A tryptophan in a loop is the landmark of this site on the target, a DUF6957 domain-containing protein from Pseudomonas. The site also takes in a leucine-rich N-terminal helix, and the binder is a 63-residue helical miniprotein. Structures and outcomes alike are computed predictions, with nothing measured at the bench.

Target sequence: MDKLKILAEMLRGPGLAMEGLDASPEEAAAQVAERFPGKPYCVVQDWVVFDLEMPDQVRDGLADMGQYPMMVVFLDMVHDTLSRYPIGGWARTAPMESFSESRFFETEDSVYVLIGPGQRRRATLSSIIRLPTGMDLIQ

Starting binder: MNLKEYSKEERYEILKELVPLVNAFMDYGPKAEEKKPSELMKKYSFKEILEMAIDLAEEFGYL

Backbone model:
């Protein structure tokens, strides 16, 4: 029950509607490949962008690495150039390095193209890090 | 699944079946079905299972 409460708090309740890229998965893949040539990418649906609450020391540590206190949780992996995520799978991302045009969410190792409607919410870092990442899925 | 078609007692039994699946998704991610096989995971996505579980947990006062 405790895990369900954590997920419910993160994924239900007040949030802001966001519009991602209004494109087919194939169009989205073409756009991200053009915009970020040579960088691995993912196309995802049913996503939430999280603004993360964390201690100042942790935020400063991210900033030293060129990272911001934001992550995405996606519930539907459509395509992954590195085959790290199963199709239809879910995970959280690494911290953001850039986020452009409300659709290209760049992390240190990938760009996540956010297609279709999604949300923006707040969460604590301690809550979101309990969710699986792509690193947890390799095996 | 249309939860409105079930009695309150049946919905409580469904909730008891769903909670372990949510726990498996949290523990194992996409490998949850391999680690904790379930007919519900064959029929429903994680999103669908999670939404049903949240709805039922709210109904029964666990949230």
């Amino acid at each position: 029950m405790d895990k369900l409460k954590i997920l419910a708090e993160m994924l239900r309740g007040p949030g802001l509607a966001m519009e991602g890229l209004d494109a087919s998965p194939e169009e989205a893949a073409a756009q991200v490949a053009e915009r970020f040539p040579g960088k691995p990418y993912c196309v995802v649906q049913d996503w939430v962008v999280f603004d993360l609450e964390m201690p100042d020391q942790v935020r400063d540590g991210l900033a030293d690495m060129g990272q911001y206190p934001m992550m995405v949780v996606f519930l539907d992996m459509v395509h992954d150039t590195l085959s790290r995520y199963p199709i239809g799978g879910w995970a959280r991302t690494a911290p953001m390095e850039s986020f452009s045009e409300s659709r290209f969410f760049e992390t240190e190792d990938s760009v996540y193209v956010l297609i279709g409607p999604g949300q923006r919410r707040r969460a604590t870092l301690s809550s979101i890090i309990r969710l699986p990442t792509g690193m947890d899925l390799i095996q | 699944m249309n939860l409105k078609e079930y009695s309150k007692e049946e919905r409580y039994e469904i909730l008891k079946e769903l909670v372990p699946l949510v726990n498996a998704f949290m523990d194992y991610g996409p490998k949850a079905e391999e680690k904790k096989p379930s007919e519900l995971m064959k029929k429903y996505s994680f999103k669908e299972i999670l939404e049903m579980a949240i709805d039922l947990a709210e109904e029964f006062g666990y949230l």

Substitutions are always in the binder. Each variant is compared with the parent sequence, meaning the best design so far, and only an improvement is carried forward.

## Variant 1: G29I + K31L

Binder Gly29, in a loop, grazes target Trp90, Pro132 and Leu137, while binder Lys31 hydrogen-bonds to the backbone of target Gln139. With both replaced, the modelled interface deteriorates, and no reliable pose emerges. Isoleucine may crowd the loop, but either substitution could be responsible.

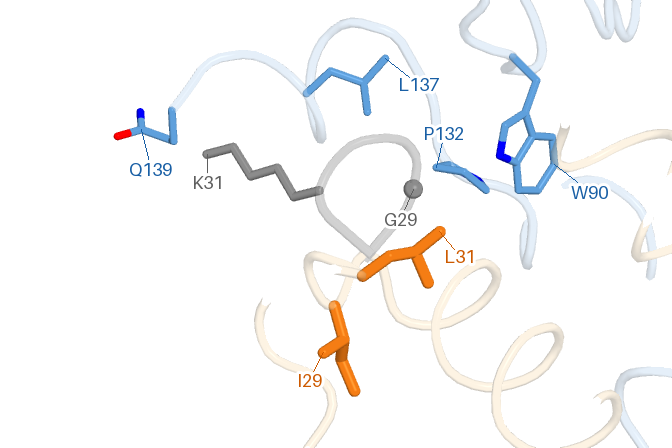
G29I + K31L overlaid on the parent pose near target Trp90, Pro132, Leu137 and Gln139, with old side chains gray, new ones orange and target residues blue. Here and below, any dashes link polar atoms that lie close in one sampled model; the text counts only contacts that most of the models share.

## Variant 2: P30M + F46E

The binder's Pro30 rests on target Pro86 and Leu137, and its Phe46 on target Leu75 and Trp90. Predicted affinity falls sharply. The binder cannot be placed with confidence; putting a carboxylate on a hydrophobic patch and losing a rigid proline are both plausible costs.

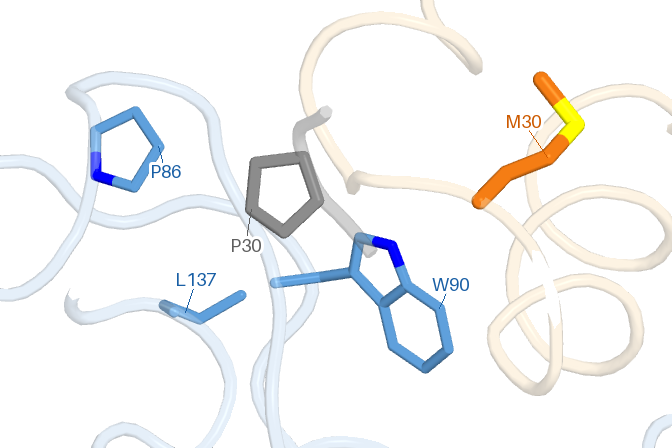
P30M overlaid on the parent pose, with target Pro86, Trp90 and Leu137.

## Variant 3: F46W + A57E

In binder helix 4, Phe46 contacts target Leu75 and Trp90, and Ala57 just reaches target Leu4. The pair is predicted to be neutral. The new tryptophan lies against target Gly89 and Trp90, and the glutamate against Leu4. Packing gained by binder Phe25 may offset losses such as the salt bridge from binder Lys47 to target Asp46.

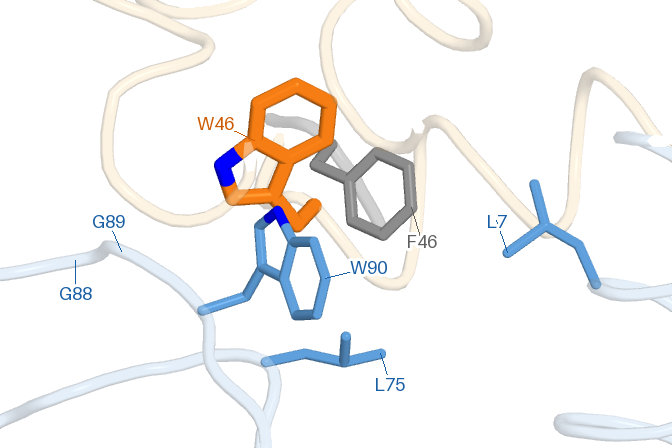
F46W with target Leu7, Leu75, Gly88, Gly89 and Trp90.

## Variant 4: D55E + L63I

Binder Asp55 forms a salt bridge with target Arg12, and the binder's last residue, Leu63, leans on target Lys5 and Ala8. The modelled interaction gets weaker, leaving no dependable pose. Both substitutions preserve chemical character, so length or branching may matter at one of these positions.

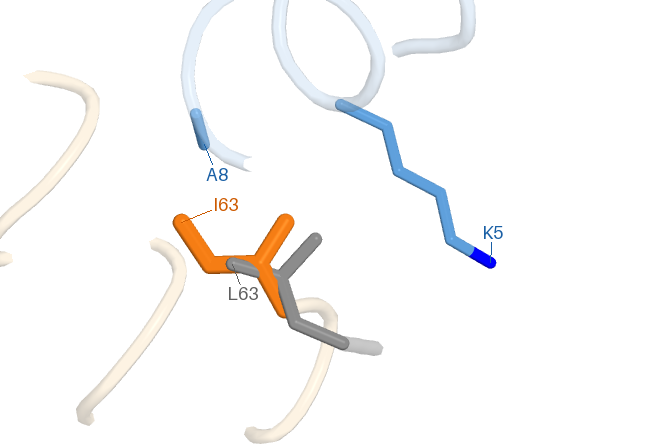
L63I beside target Lys5 and Ala8.

## Variant 5: E51A

Binder Glu51 only brushes target Arg12. Trimming it is predicted to be tolerated, without gain. Alanine keeps the same marginal contact, suggesting that this carboxylate contributes little.

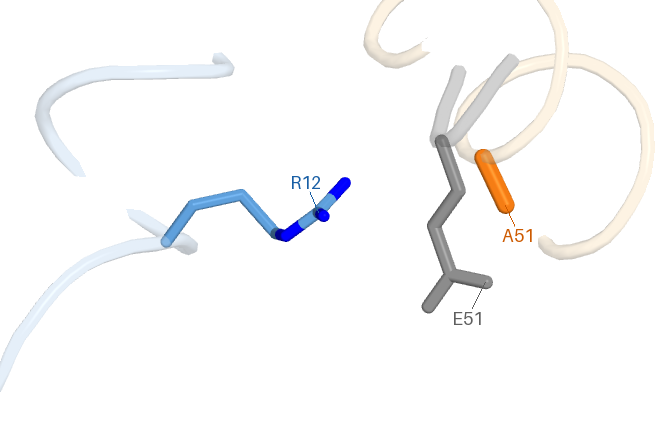
E51A beside target Arg12.

## Variant 6: G29I + D55E

Binder Gly29 lies at the edge of target Trp90, Pro132 and Leu137, and binder Asp55 pairs with target Arg12. The combination is predicted to be deleterious, and its pose is uncertain. Each substitution has now appeared in two unfavorable pairs, but neither has been isolated.

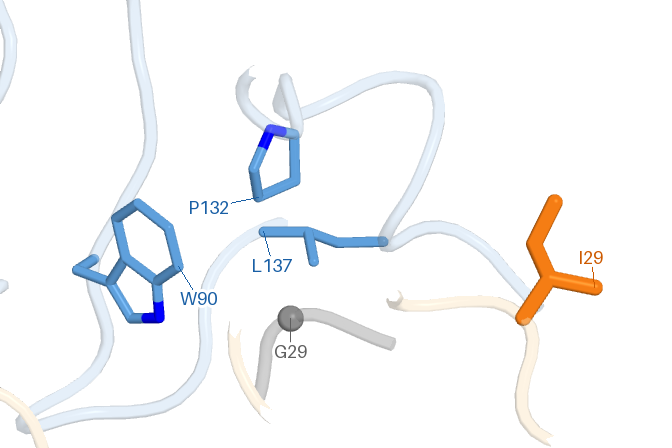
G29I overlaid on the parent pose, with target Trp90, Pro132 and Leu137.

## Variant 7: F46Y

This adds a hydroxyl to the binder ring that meets target Leu75 and Trp90. Predicted affinity is essentially unchanged. Like tryptophan earlier, tyrosine contacts target Gly89 and Trp90, so the position seems to accept various aromatic rings.

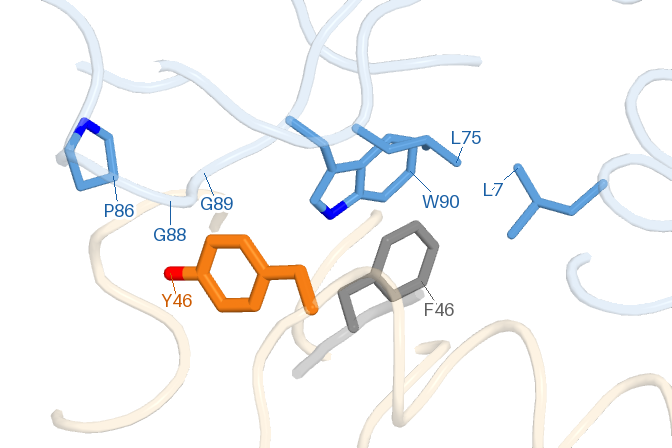
F46Y with target residues including Leu75, Gly89 and Trp90.

## Variant 8: F25L + P30V

Binder Phe25 lightly touches target Trp90 and Pro132, while binder Pro30 sits against target Pro86 and Leu137. The modelled interface deteriorates badly, with no trustworthy pose. Both variants replacing Pro30 have suffered large losses, hinting that it shapes the start of helix 2, although each also removes a phenylalanine.

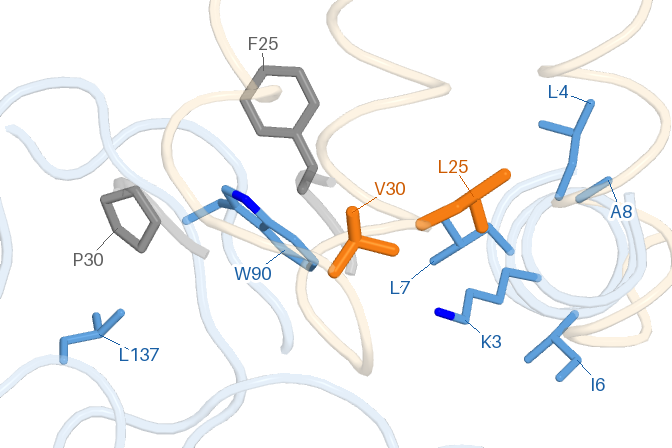
F25L + P30V overlaid on the parent pose, with target residues including Leu7, Trp90 and Leu137.

## Variant 9: K47L

Binder Lys47 makes a salt bridge to target Asp46 and lies against target Leu75. Leucine is predicted to be damaging. No convincing pose results, but the lost charge pair is a likely cause, since leucine can mimic only the hydrocarbon part of lysine.

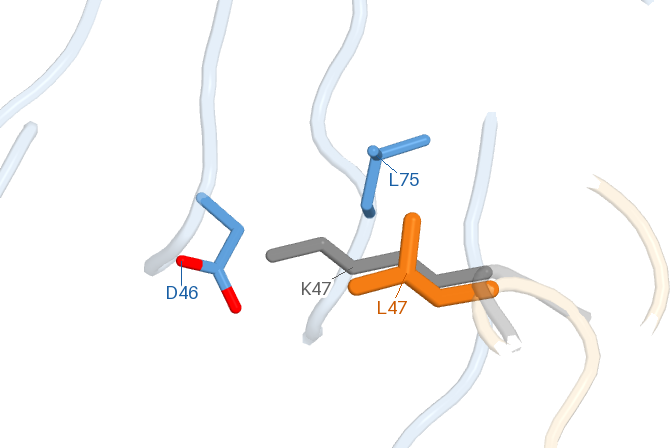
K47L beside target Asp46 and Leu75.

## Variant 10: M26W + Y62L

Met26, in binder helix 1, contacts target Lys3, Leu7 and Leu131; binder Tyr62 contacts target Met1. The modelled interface improves, and both substitutions enter the parent sequence.

Binder Trp26 keeps methionine's partners and adds target Ile6, Trp90, Arg130 and Pro132. Binder Leu62 still meets target Met1, while binder Phe46 loses target Leu75. The broad indole bridging separate target segments is an appealing explanation, though its effect cannot be separated from that of Y62L.

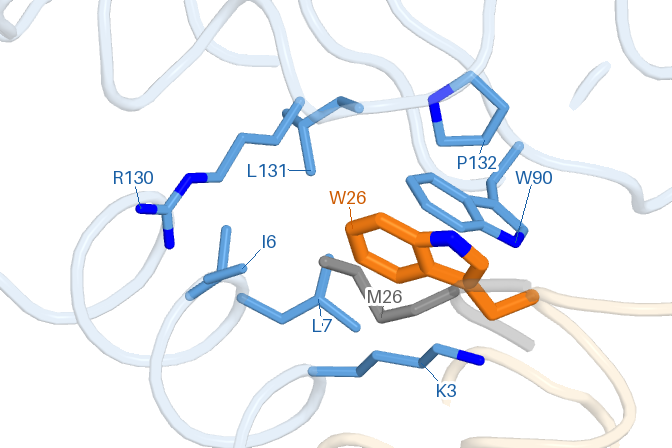
M26W with target Lys3, Ile6, Leu7, Trp90, Arg130, Leu131 and Pro132.

## Variant 11: N23D

In the current parent, binder Asn23 skims target Met1 and Lys3. Predicted affinity rises, so the substitution is kept. Aspartate makes only glancing contact with target Lys3; longer-range attraction to that positive charge may explain the gain.

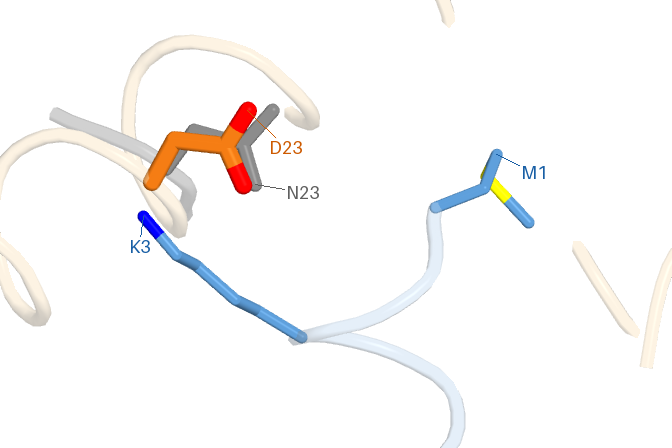
N23D near target Met1 and Lys3.

## Variant 12: F25Y + E34I

Binder Phe25 now makes a backbone hydrogen bond to target Trp90, whereas binder Glu34 has no stable target partner. Together the substitutions are predicted to be deleterious. Tyrosine hardly reaches Trp90 and the hydrogen bond disappears, perhaps because one of the changes shifts the backbone.

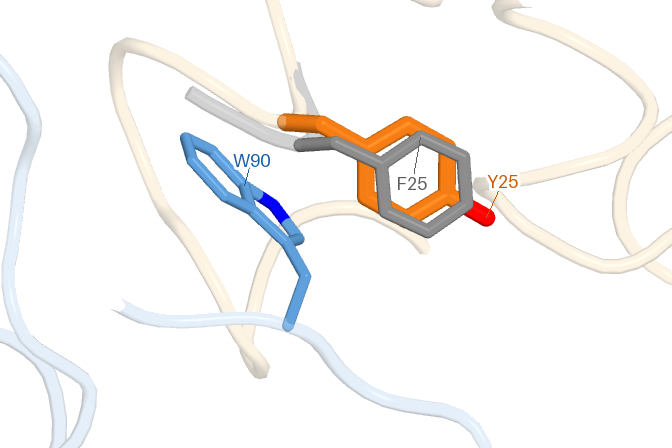
F25Y beside target Trp90.

## Variant 13: E33K + P37A

Neither Glu33, in binder helix 2, nor Pro37, in the following loop, consistently touches the target. The modelled interaction gets much stronger, making this the parent sequence.

The new residues also lack steady target contacts. Elsewhere, binder Pro30 gains target Gly88 and Gly89 while leaving Leu137, binder Leu50 gains target Leu11, and binder Lys31 releases target Gln139. The effect is probably indirect, perhaps a reseating of helix 2 against the target loop.

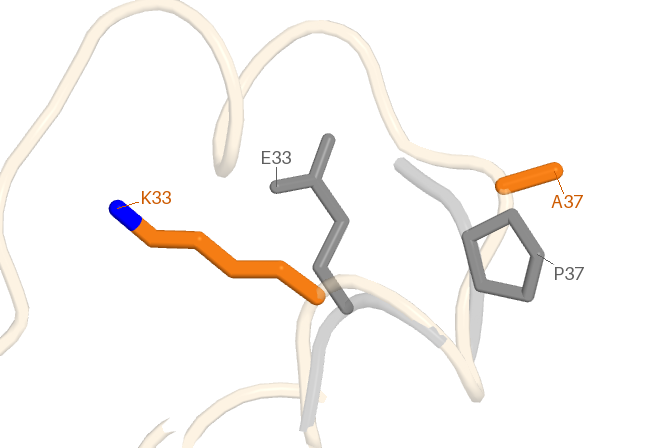
E33K + P37A with the old binder overlaid on the new pose and no target residue close enough to draw.

## Variant 14: F25Y

Binder Phe25, whose backbone hydrogen-bonds to target Trp90, is now changed alone. Predicted affinity falls. The hydrogen bond survives this time, so that contact does not explain the loss; the added hydroxyl may simply suit its surroundings poorly.

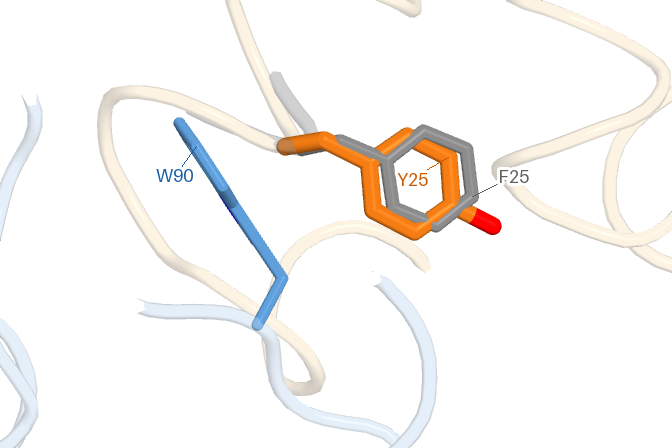
F25Y with target Trp90.

## Variant 15: Y12F + A24K

Tyr12 and Ala24 belong to binder helix 1, and neither has a lasting target contact. The pair is predicted to be highly damaging. Both positions stay out of the interface, yet binder Phe25 loses its bond to target Trp90, and binder Trp26 trades target Trp90 and Pro132 for Arg130. A shift of helix 1 could account for this.

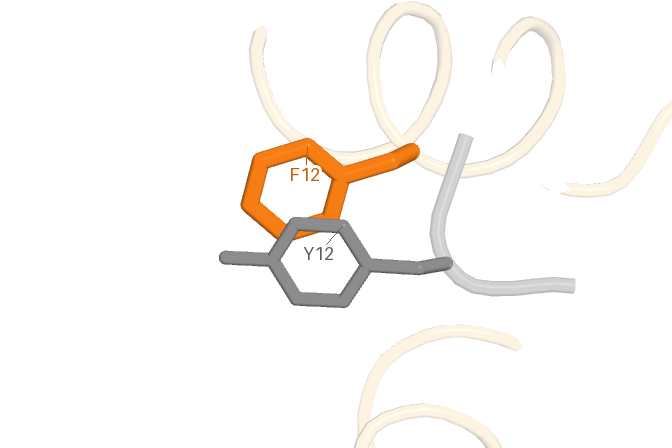
Y12F, with no target residue within drawing range.

## Variant 16: E34I + L40R

Binder Glu34 (helix 2) and Leu40 (helix 3) make no persistent contact with the target. The modelled interface deteriorates greatly. Their replacements make none either, but binder Pro30 leaves target Gly88 and Gly89, and the hydrogen bond to target Trp90 is lost. The binder's supporting structure may be disturbed.

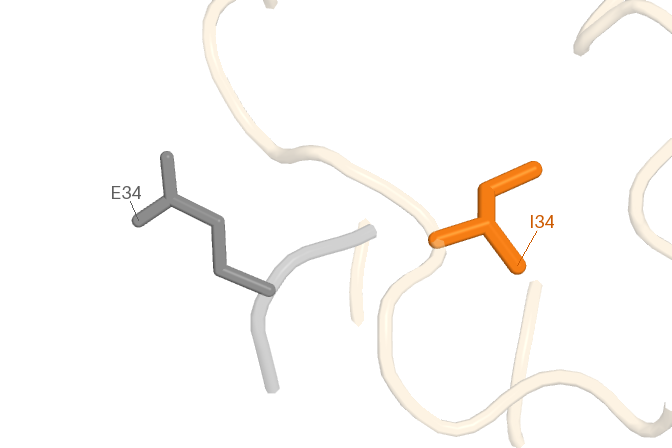
E34I with the old binder overlaid on the new pose and no target residue near enough to show.

## Variant 17: E58L

In this parent, binder Glu58 forms a salt bridge with target Arg12. Predicted affinity falls steeply. Leucine only grazes the arginine and cannot pair with its charge. Binder Trp26 also loses target Trp90 and Pro132, suggesting that the bridge helps position the whole binder.

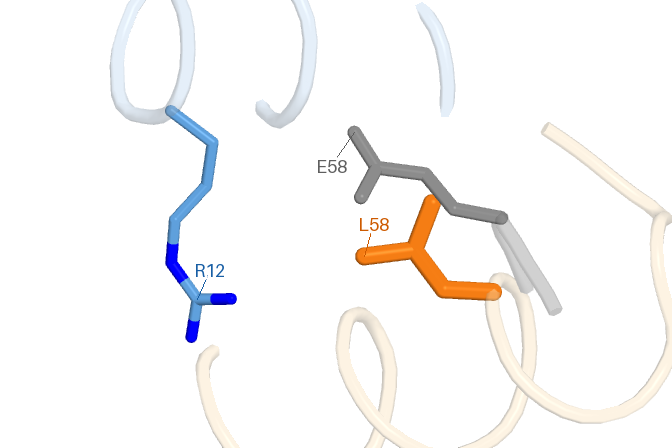
E58L beside target Arg12.

## Variant 18: A53V + L63M

Binder Ala53 nestles against target Leu4, and binder Leu63 against target Lys5 and Ala8. The modelled interaction gets far weaker. Valine still touches Leu4, while methionine meets Leu4 and Ala8. Crowding around target Leu4 might outweigh a new salt bridge from binder Asp23 to target Lys3, though the contacts do not settle this.

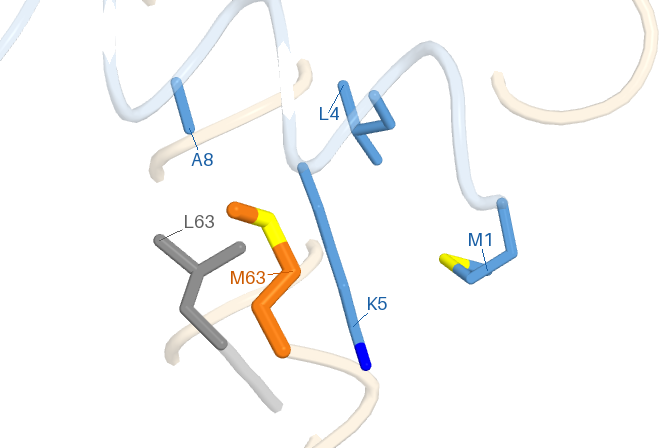
L63M with target Met1, Leu4, Lys5 and Ala8.

## Variant 19: V19A + E58N

Binder Val19 contacts target Met1, and binder Glu58 pairs with target Arg12. This combination is predicted to be strongly deleterious. Alanine scarcely reaches target Met1 and Leu4, asparagine finds no steady partner, and binder Glu51 loses its backbone hydrogen bond to Arg12. As with E58L, the missing charge is a likely cause, although V19A may contribute.

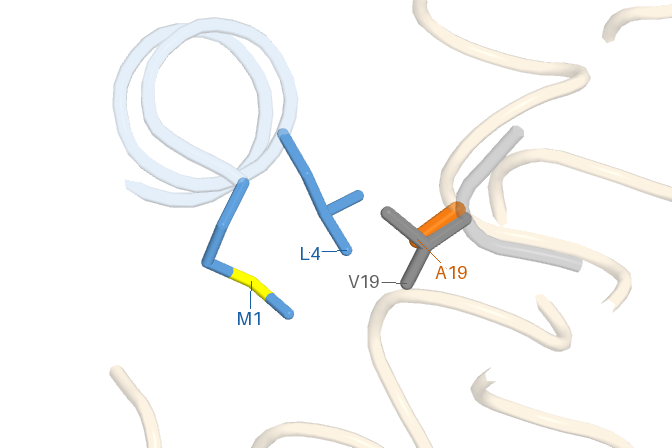
V19A near target Met1 and Leu4.

## The best design and what the target wants

The best design is variant 13, carrying M26W + Y62L, N23D and E33K + P37A. Its interface is confidently modelled, and its predicted affinity is far above that of the start.

Final binder: MNLKEYSKEERYEILKELVPLVDAFWDYGPKAKEKKASELMKKYSFKEILEMAIDLAEEFGLL

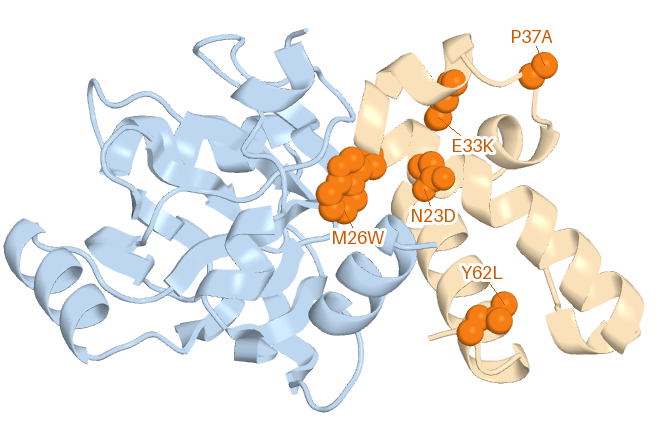
The final complex, with the target pale blue, the binder pale orange and side chains that differ from the start as orange spheres.

Around target Trp90, the predictions favor a binder with tryptophan at 26, phenylalanine rather than tyrosine at 25, and proline at 30 against the target loop from Pro86 to Gly89. Binder position 46 accepts phenylalanine, tyrosine or tryptophan, at least in the starting background. Along the target's N-terminal helix, the favored design presents hydrophobic Val19, Val22, Leu50, Ala53, Ile54 and Leu63.

The predictions also favor complementary charges: binder Asp55 and Glu58 at target Arg12, binder Asp23 and Asp27 near target Lys3, and binder Lys47 beside target Asp46. They argue most directly against removing the charge at binder position 47 or 58. Paired substitutions suggest, less firmly, avoiding bulk at 29 and 53, an acid at 46, and replacement of Pro30 or Leu63. Binder positions outside the interface deserve equal care, since substitutions there produce large predicted changes in both directions.